# Side-chain replacements in a nanobody against SH3 domain-binding glutamic acid-rich-like protein 3

The target is SH3 domain-binding glutamic acid-rich-like protein 3: MVIKFYFSSITSNLGIKKHQQRIEMILSSKKYEYESIDIAHDETAKERMRELMGDPKGLPPQLCNDDTYLGGFEEFQDAVDDEKLEAFLKI

Our starting nanobody, numbered sequentially along its chain, is: QVKLEESGGGLVQAGGSLRLSCAASGSTFSIWYTGWFRQAPGKEREFVADISSSGRKTYYADSVKGRFTIYRDNYKNTVYLQMNSLKPEDTAVYYCNAEIRNEEDEYWGQGTQVTVSS

Predicted starting complex, target first:
Amino acid sequence: MVIKFYFSSITSNLGIKKHQQRIEMILSSKKYEYESIDIAHDETAKERMRELMGDPKGLPPQLCNDDTYLGGFEEFQDAVDDEKLEAFLKI
Amino acid sequence: QVKLEESGGGLVQAGGSLRLSCAASGSTFSIWYTGWFRQAPGKEREFVADISSSGRKTYYADSVKGRFTIYRDNYKNTVYLQMNSLKPEDTAVYYCNAEIRNEEDEYWGQGTQVTVSS
């Protein structure tokens, strides 16, 4: 089982940048194994993210465990704040 | 719906300290995180620090960890950024930012200038 972090390296949205940076900082500080998937200029990765979300207009950042959609930034941050991050990530 | 007013900027020598204030008014119950971004001339606006509405969670950019401290006073609806050991590279306009759950729009202050001379 692999945590997959879908993000975009090309965005002018400061909120999205902050959210992506926050997720990466926390995952790294906890030493969790994860794969980063950059959807910038990668239509296949973007379509896959949106397929897993069930939302054709979905935006990064998004988290999956293999092919199971977990949630976006708000769900991630709530899990961190509630000290339930491992349960949220299914690890 | 939310208004943010920054204060506390100014000119300070390298190694000095400043405290920025961000007073929130309006529909403040919906605020999830309040924090600071900064923008130096010719650079992109970058994240500095933020704090949850409960005050329990704080986050810092690597460039300011150990030097800056963010905290809040819930009675005054005010978030503070204590900036110690200031360096010339901290020179920027500092913007207060408030994030609301389930809204794409963020709220911003007008900015306060911080200038650190060598």

All structures and effects on binding here are computed estimates, and none has been tested by experiment.

## N102G

We begin in the binder's CDR3, where N102 hydrogen-bonds through its backbone to target E74. If N102G is made, binding is predicted to be comparable. Glycine keeps that bond, which suggests the side chain is dispensable, although binder Y33 loses its hydrogen bond to target Q77. We keep the parent sequence, our best design so far.

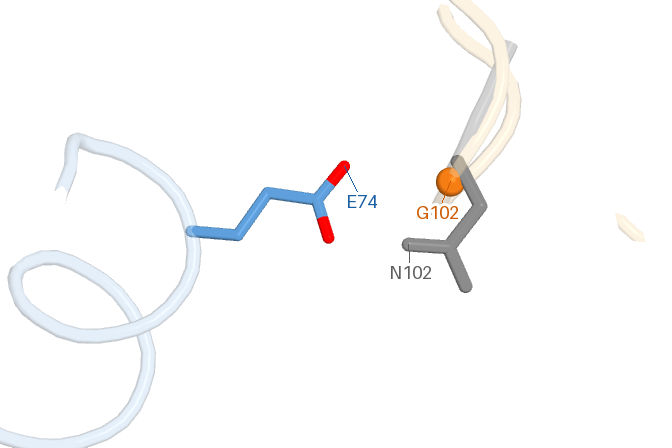
N102G near target E74, with the old side chain in gray, the new one in orange and target residues in blue. The close-ups each come from a single predicted structure, whose polar contacts are dashed; only those that persist from model to model count as bonds in the text.

## N97W

Binder N97, at the base of CDR3, only grazes target K18. The N97W variant shows greatly reduced predicted binding. It has no reliable modeled placement on the target, perhaps because tryptophan crowds the binder residues that surround K18. Asparagine stays.

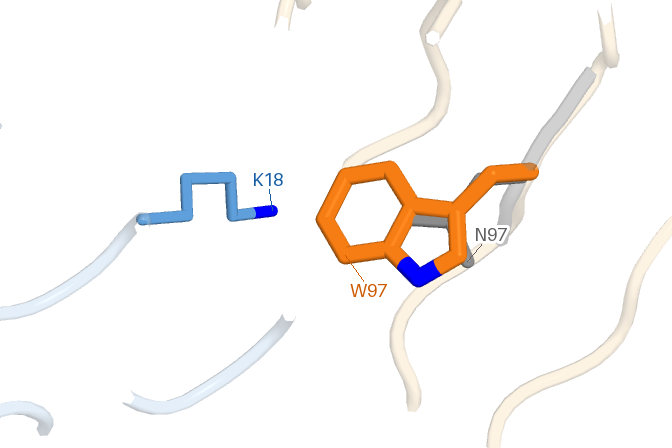
N97W near target K18, overlaid on the parent's pose.

## Y33F

In CDR1, binder Y33 rests against target Q77 and hydrogen-bonds to Q77 and D81. Y33F is predicted to improve binding, and by a large margin.

The ring still rests on Q77, but those hydrogen bonds are gone, as is the contact between binder Y59 and target M25. The contacts alone don't explain the gain; possibly the hydroxyl costs more to pull out of water than its bonds repay. This variant becomes the parent sequence.

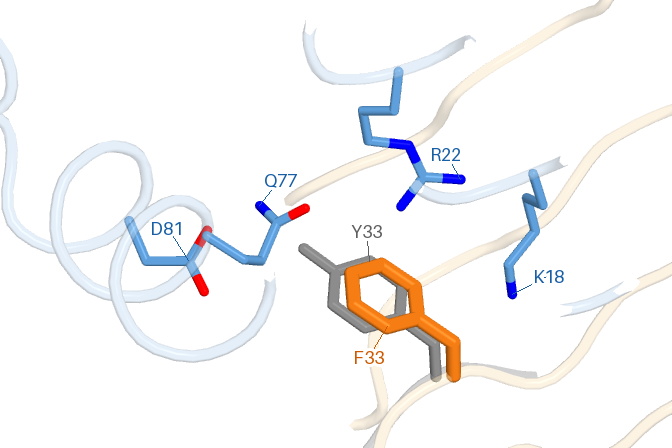
Y33F with target K18, R22, Q77 and D81.

## F33G

Now we remove the side chain of binder F33, which lies against target Q77. Once F33G is in the sequence, affinity is expected to be much lower. No dependable complex emerges. Presumably the ring fills space that glycine leaves empty, and glycine may also loosen the loop. We keep F33.

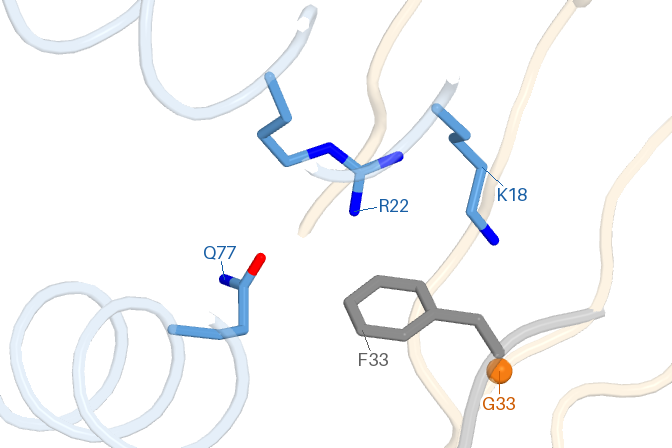
F33G with target K18, R22 and Q77, overlaid on the parent's pose.

## K57W/Y59L/N102S

In the binder's CDR2, K57 touches target D81, while Y59 lies against R22 and hydrogen-bonds to Q77. Binder N102 now just brushes E74. It would seem that K57W/Y59L/N102S leaves predicted affinity far lower.

There are new contacts: W57 meets target V80 and hydrogen-bonds to D81, L59 touches Q21, R22 and M25, and S102 hydrogen-bonds to E74. Binder F33 also reaches R22 and F73. But position 59 loses its bond to Q77, binder F37 leaves K18, and binder E44 loses its salt bridge to K17. Those losses may outweigh the gains, though we can't single out a replacement. The parent sequence stands.

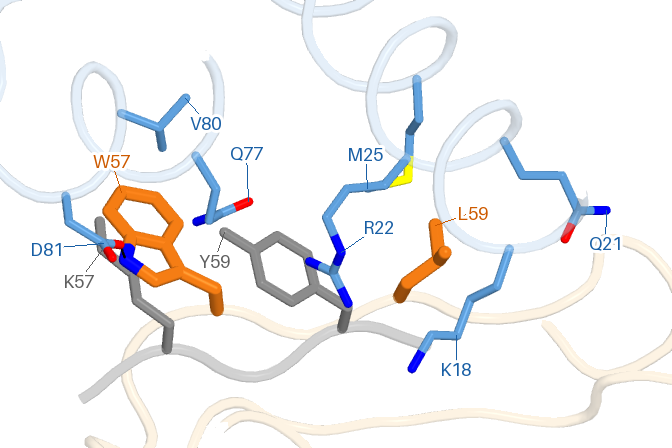
Y59L and K57W with target residues including Q21, R22, M25, Q77, V80 and D81.

## T28I

Binder T28, in CDR1, has no lasting contact with the target. With T28I, binding is expected to be comparable. Isoleucine makes no steady contact either, so its added hydrophobic surface apparently has no partner. We keep threonine.

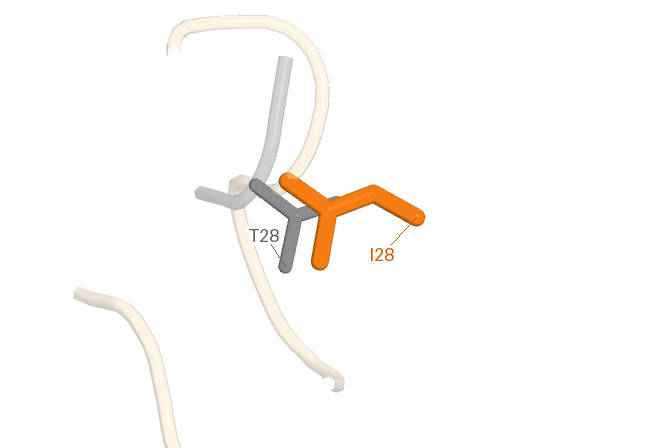
T28I, with no target residue near enough to draw.

## D50Q

Binder D50, in CDR2, forms salt bridges with target K18 and R22. The D50Q variant shows sharply reduced binding in the prediction. Its position on the target becomes uncertain. Glutamine is longer and neutral, so it probably cannot satisfy these neighboring positive charges as aspartate does. D50 stays.

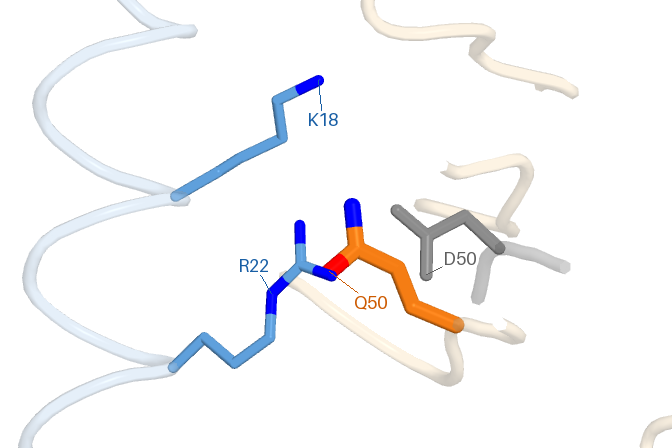
D50Q with target K18 and R22.

## W32A/Y59D/N97Y

Binder W32, in CDR1, covers target F73, E74 and Q77. Binder Y59 engages R22 and Q77, and N97 skims K18. W32A/Y59D/N97Y is predicted to impair binding severely. We get no trustworthy pose. Losing aromatic surface at 32 and 59 could be responsible, as could added bulk at 97, and this variant cannot separate them. We set it aside.

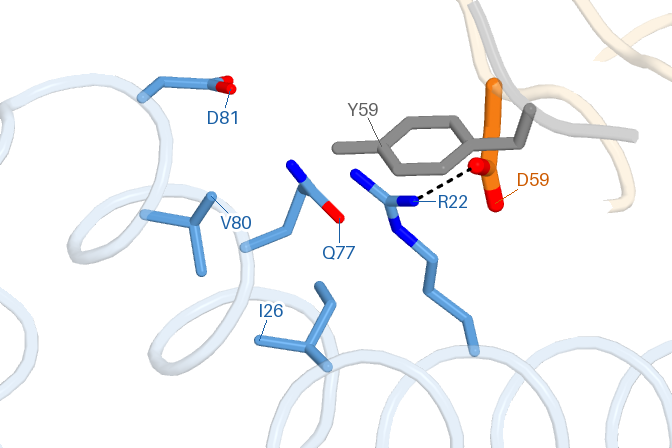
The Y59D replacement with target R22, I26, Q77, V80 and D81.

## W32Y/F33I/N102S

Binder W32 and F33 both lie against target Q77, with W32 extending over F73 and E74, while N102 only grazes E74. Once W32Y/F33I/N102S is in the sequence, affinity is predicted to be far lower. The complex cannot be modeled with confidence. A smaller ring beside a branched side chain may fit this helix poorly, but no replacement is isolated. The parent sequence is unchanged.

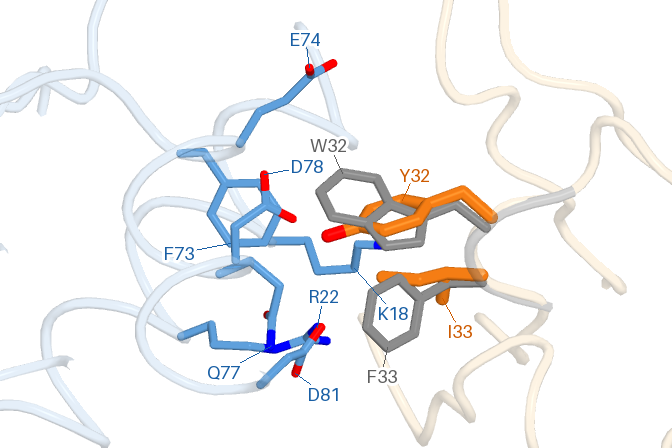
W32Y and F33I with target residues including F73, E74 and Q77, overlaid on the parent's pose.

## Y59D

Here we change only binder Y59, which leans on target R22 and hydrogen-bonds to Q77. It would seem that Y59D leaves computed affinity much lower. No convincing pose remains. Aspartate might look like a good partner for R22, but it is probably too short to span the site and offers no ring for packing. Tyrosine stays.

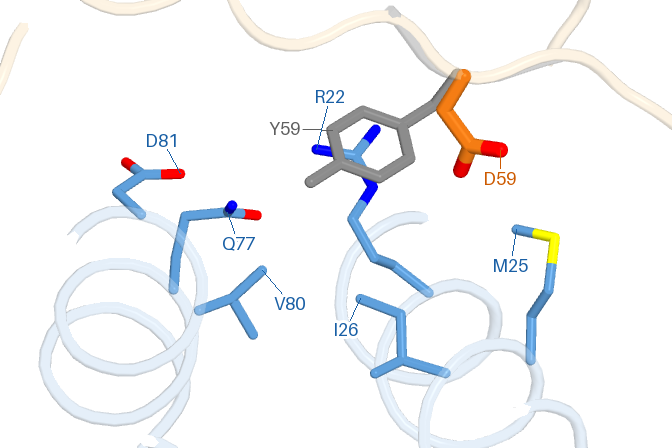
Y59D with target R22, M25, I26, Q77, V80 and D81, overlaid on the parent's pose.

## K57R/N102G/D105P

Binder K57 touches target D81. In CDR3, N102 brushes E74 and D105 has no regular target contact. If K57R/N102G/D105P is made, binding is predicted to be better.

R57 forms a salt bridge with target D81, lies against V80 and D81, and hydrogen-bonds to the V80 backbone. G102 makes a backbone hydrogen bond to E74, while P105 stays clear of the target. Arginine's broad guanidinium group suits a carboxylate beside a backbone carbonyl, and proline might steady the loop, but we cannot apportion the credit. All three replacements enter the parent sequence.

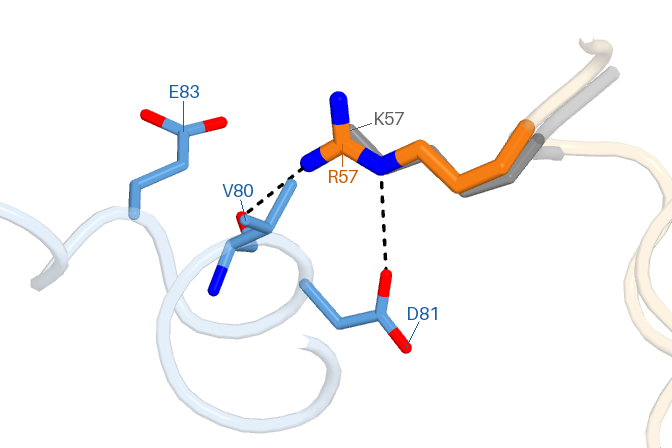
The K57R replacement with target V80, D81 and E83.

## G102R

Binder G102 holds target E74 by a backbone hydrogen bond. The G102R variant shows essentially unchanged predicted binding. The bond persists, and arginine adds no salt bridge despite the nearby acid. As with asparagine and glycine, the main chain seems to do the work. We keep G102.

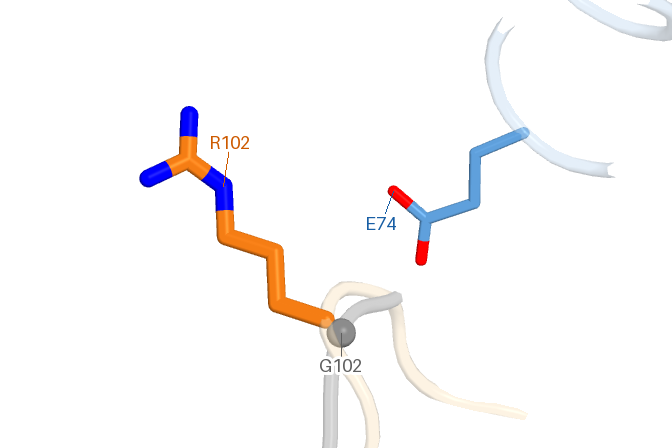
G102R near target E74.

## E106T

Binder E106, in CDR3, makes only glancing contact with target G15. E106T is expected to make little difference to binding. Threonine has no steady target contact, so the original touch seems to count for little. The parent sequence keeps E106.

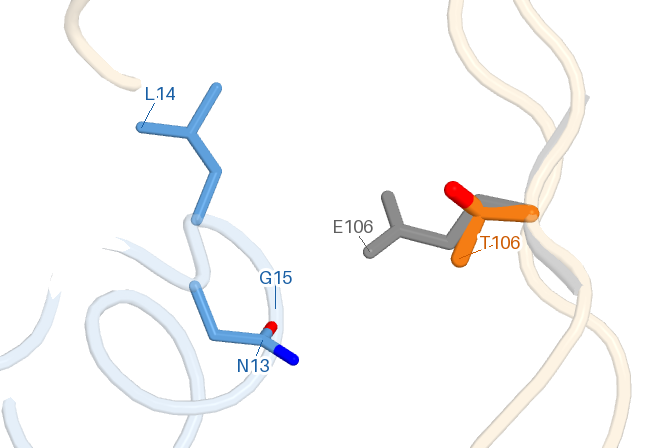
E106T near target N13, L14 and G15.

## Y59H

In the current parent sequence, binder Y59 lies against target R22, M25 and I26 and hydrogen-bonds to Q77. Once Y59H is in the sequence, affinity is expected to be much lower.

Histidine touches R22 and hydrogen-bonds to it, but loses M25, I26 and Q77. A smaller, more polar ring apparently cannot cover the hydrophobic patch while reaching across to the other helix. We keep tyrosine.

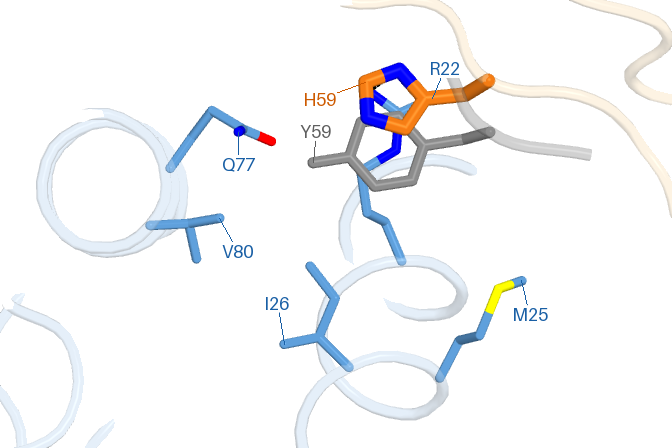
Y59H with target R22, M25, I26, Q77 and V80.

## D50F/R57L/Y59E

These positions are all in the binder's CDR2: D50 pairs with target K18 and R22, R57 holds V80 and D81, and Y59 spans R22, M25, I26 and Q77. It would seem that D50F/R57L/Y59E leaves modeled affinity far lower.

The binder finds no well-defined placement. Hydrophobic side chains cannot form the old salt bridges, and glutamate puts a charge where a ring packed. Any of these could contribute, and none is carried forward.

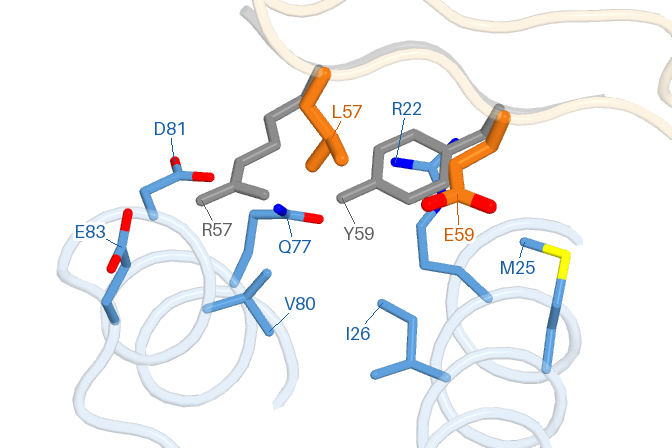
Y59E and R57L with target residues including R22, M25, I26, V80 and D81, overlaid on the parent's pose.

## Y59K

Next we put a positive charge in place of binder Y59, the partner of target R22, M25, I26 and Q77. If Y59K is made, binding is predicted to be much poorer. The modeled pose is unreliable. Lysine may repel R22, but aspartate and histidine also fare badly, so the shared problem is probably the loss of tyrosine's shape and reach. Y59 stays.

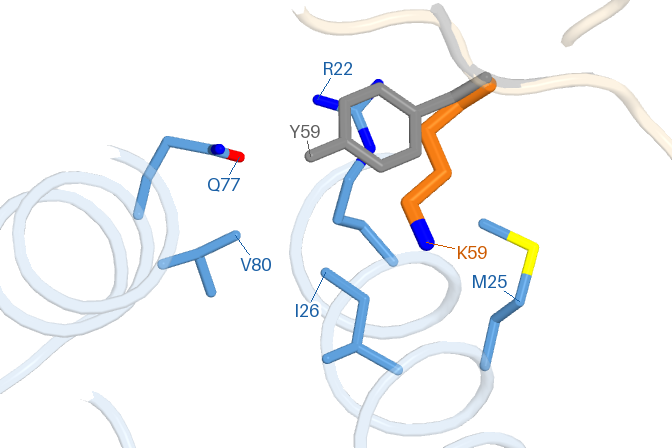
Y59K with target R22, M25, I26, Q77 and V80, overlaid on the parent's pose.

## F29S

Binder F29, in CDR1, has no persistent target contact. The F29S variant shows about the same predicted binding. Serine also stays off the target, and binder F37 loses its contact with target L14 at no evident cost. This ring seems to matter little to the interface, and we keep the parent sequence.

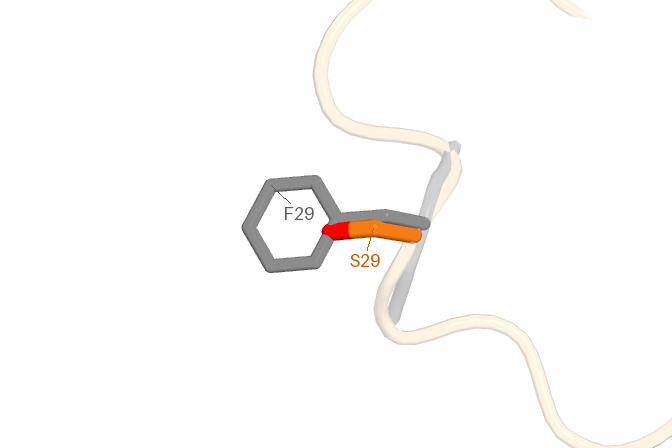
F29S, with no target residue close enough to show.

## W32F/E99V/R101P

Binder W32 covers target F73, E74 and Q77. In CDR3, E99 forms a salt bridge with K18 and both touches and hydrogen-bonds to H19, while R101 forms salt bridges with E74 and D78. W32F/E99V/R101P is expected to impair binding greatly.

No credible complex results. The variant shrinks a ring, removes complementary charges and constrains the loop all at once, so the cause is unresolved. We leave it behind.

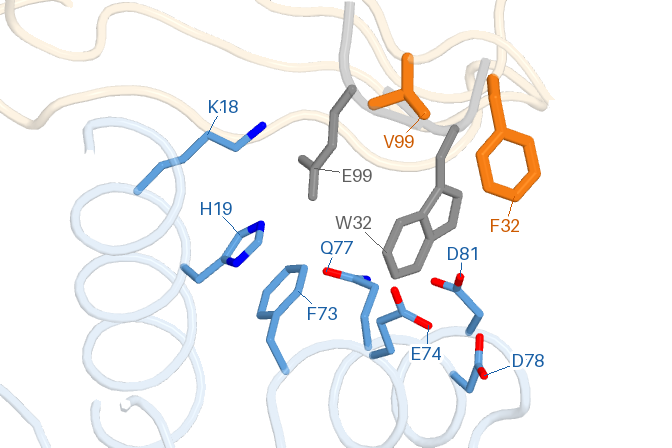
E99V and W32F with target residues including K18, H19, F73, E74 and Q77, overlaid on the parent's pose.

## F33L/Y59H/R101H

Binder F33 rests on target Q77, Y59 spans R22, M25, I26 and Q77, and R101 pairs with E74 and D78. Once F33L/Y59H/R101H is in the sequence, affinity is predicted to be far lower. The binder's placement is uncertain. Y59H alone already carries a large predicted penalty, so we learn little about the other replacements. The parent sequence stands.

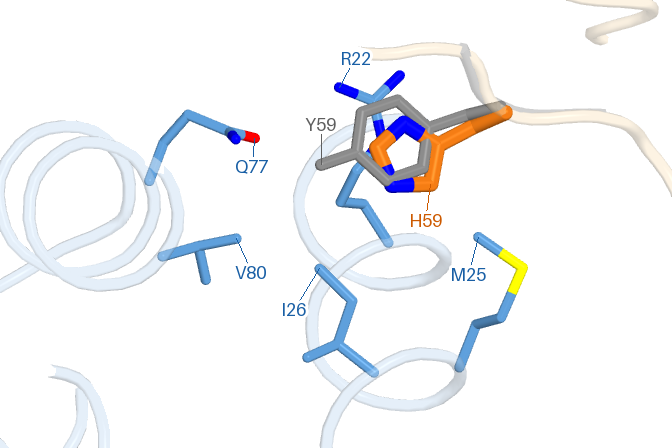
The Y59H replacement with target R22, M25, I26, Q77 and V80, overlaid on the parent's pose.

## The resulting design and its target

The best design overall carries Y33F/K57R/N102G/D105P: QVKLEESGGGLVQAGGSLRLSCAASGSTFSIWFTGWFRQAPGKEREFVADISSSGRRTYYADSVKGRFTIYRDNYKNTVYLQMNSLKPEDTAVYYCNAEIRGEEPEYWGQGTQVTVSS

Its interface is modeled with confidence, and its predicted binding is far better than that of the starting nanobody.

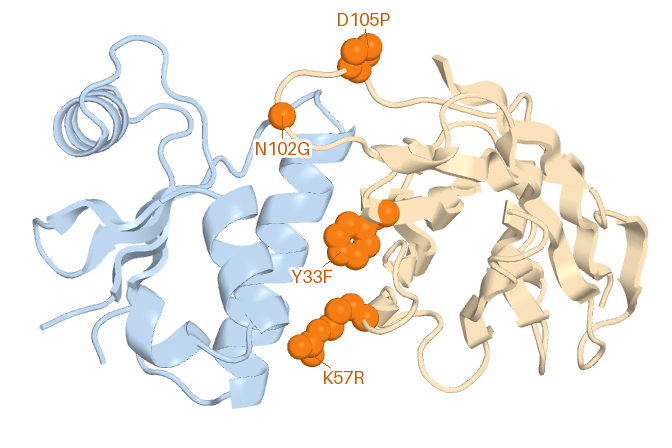
The final complex, with the target in pale blue, the binder in pale orange and side chains that differ from the start as orange spheres.

So what does this target want? The predictions favor complementary charges on both of its contacted helices. On the basic one, binder D50 pairs with K18 and R22, E99 with K18, and framework E44 with K17. On the acidic one, binder R101 pairs with E74 and D78, and R57 with D81. Of these binder positions, only 50 is probed by a single replacement, so the case for an acid there is the most direct.

The predictions also favor particular aromatic side chains around target Q77: phenylalanine at binder position 33, and tyrosine at 59, where it also covers R22, M25 and I26. Binder W32 adds packing on F73 and E74, although it is only ever replaced in combination. Framework F37, R45, F47 and W108 complete the interface around target L14 and K18.

Binder positions 28, 29, 102 and 106 tolerate the single replacements tried, with 102 working through its backbone. What the predictions tell us to avoid is neutralizing D50, stripping the ring from position 33, putting smaller or charged side chains at 59, and placing a bulky ring at 97.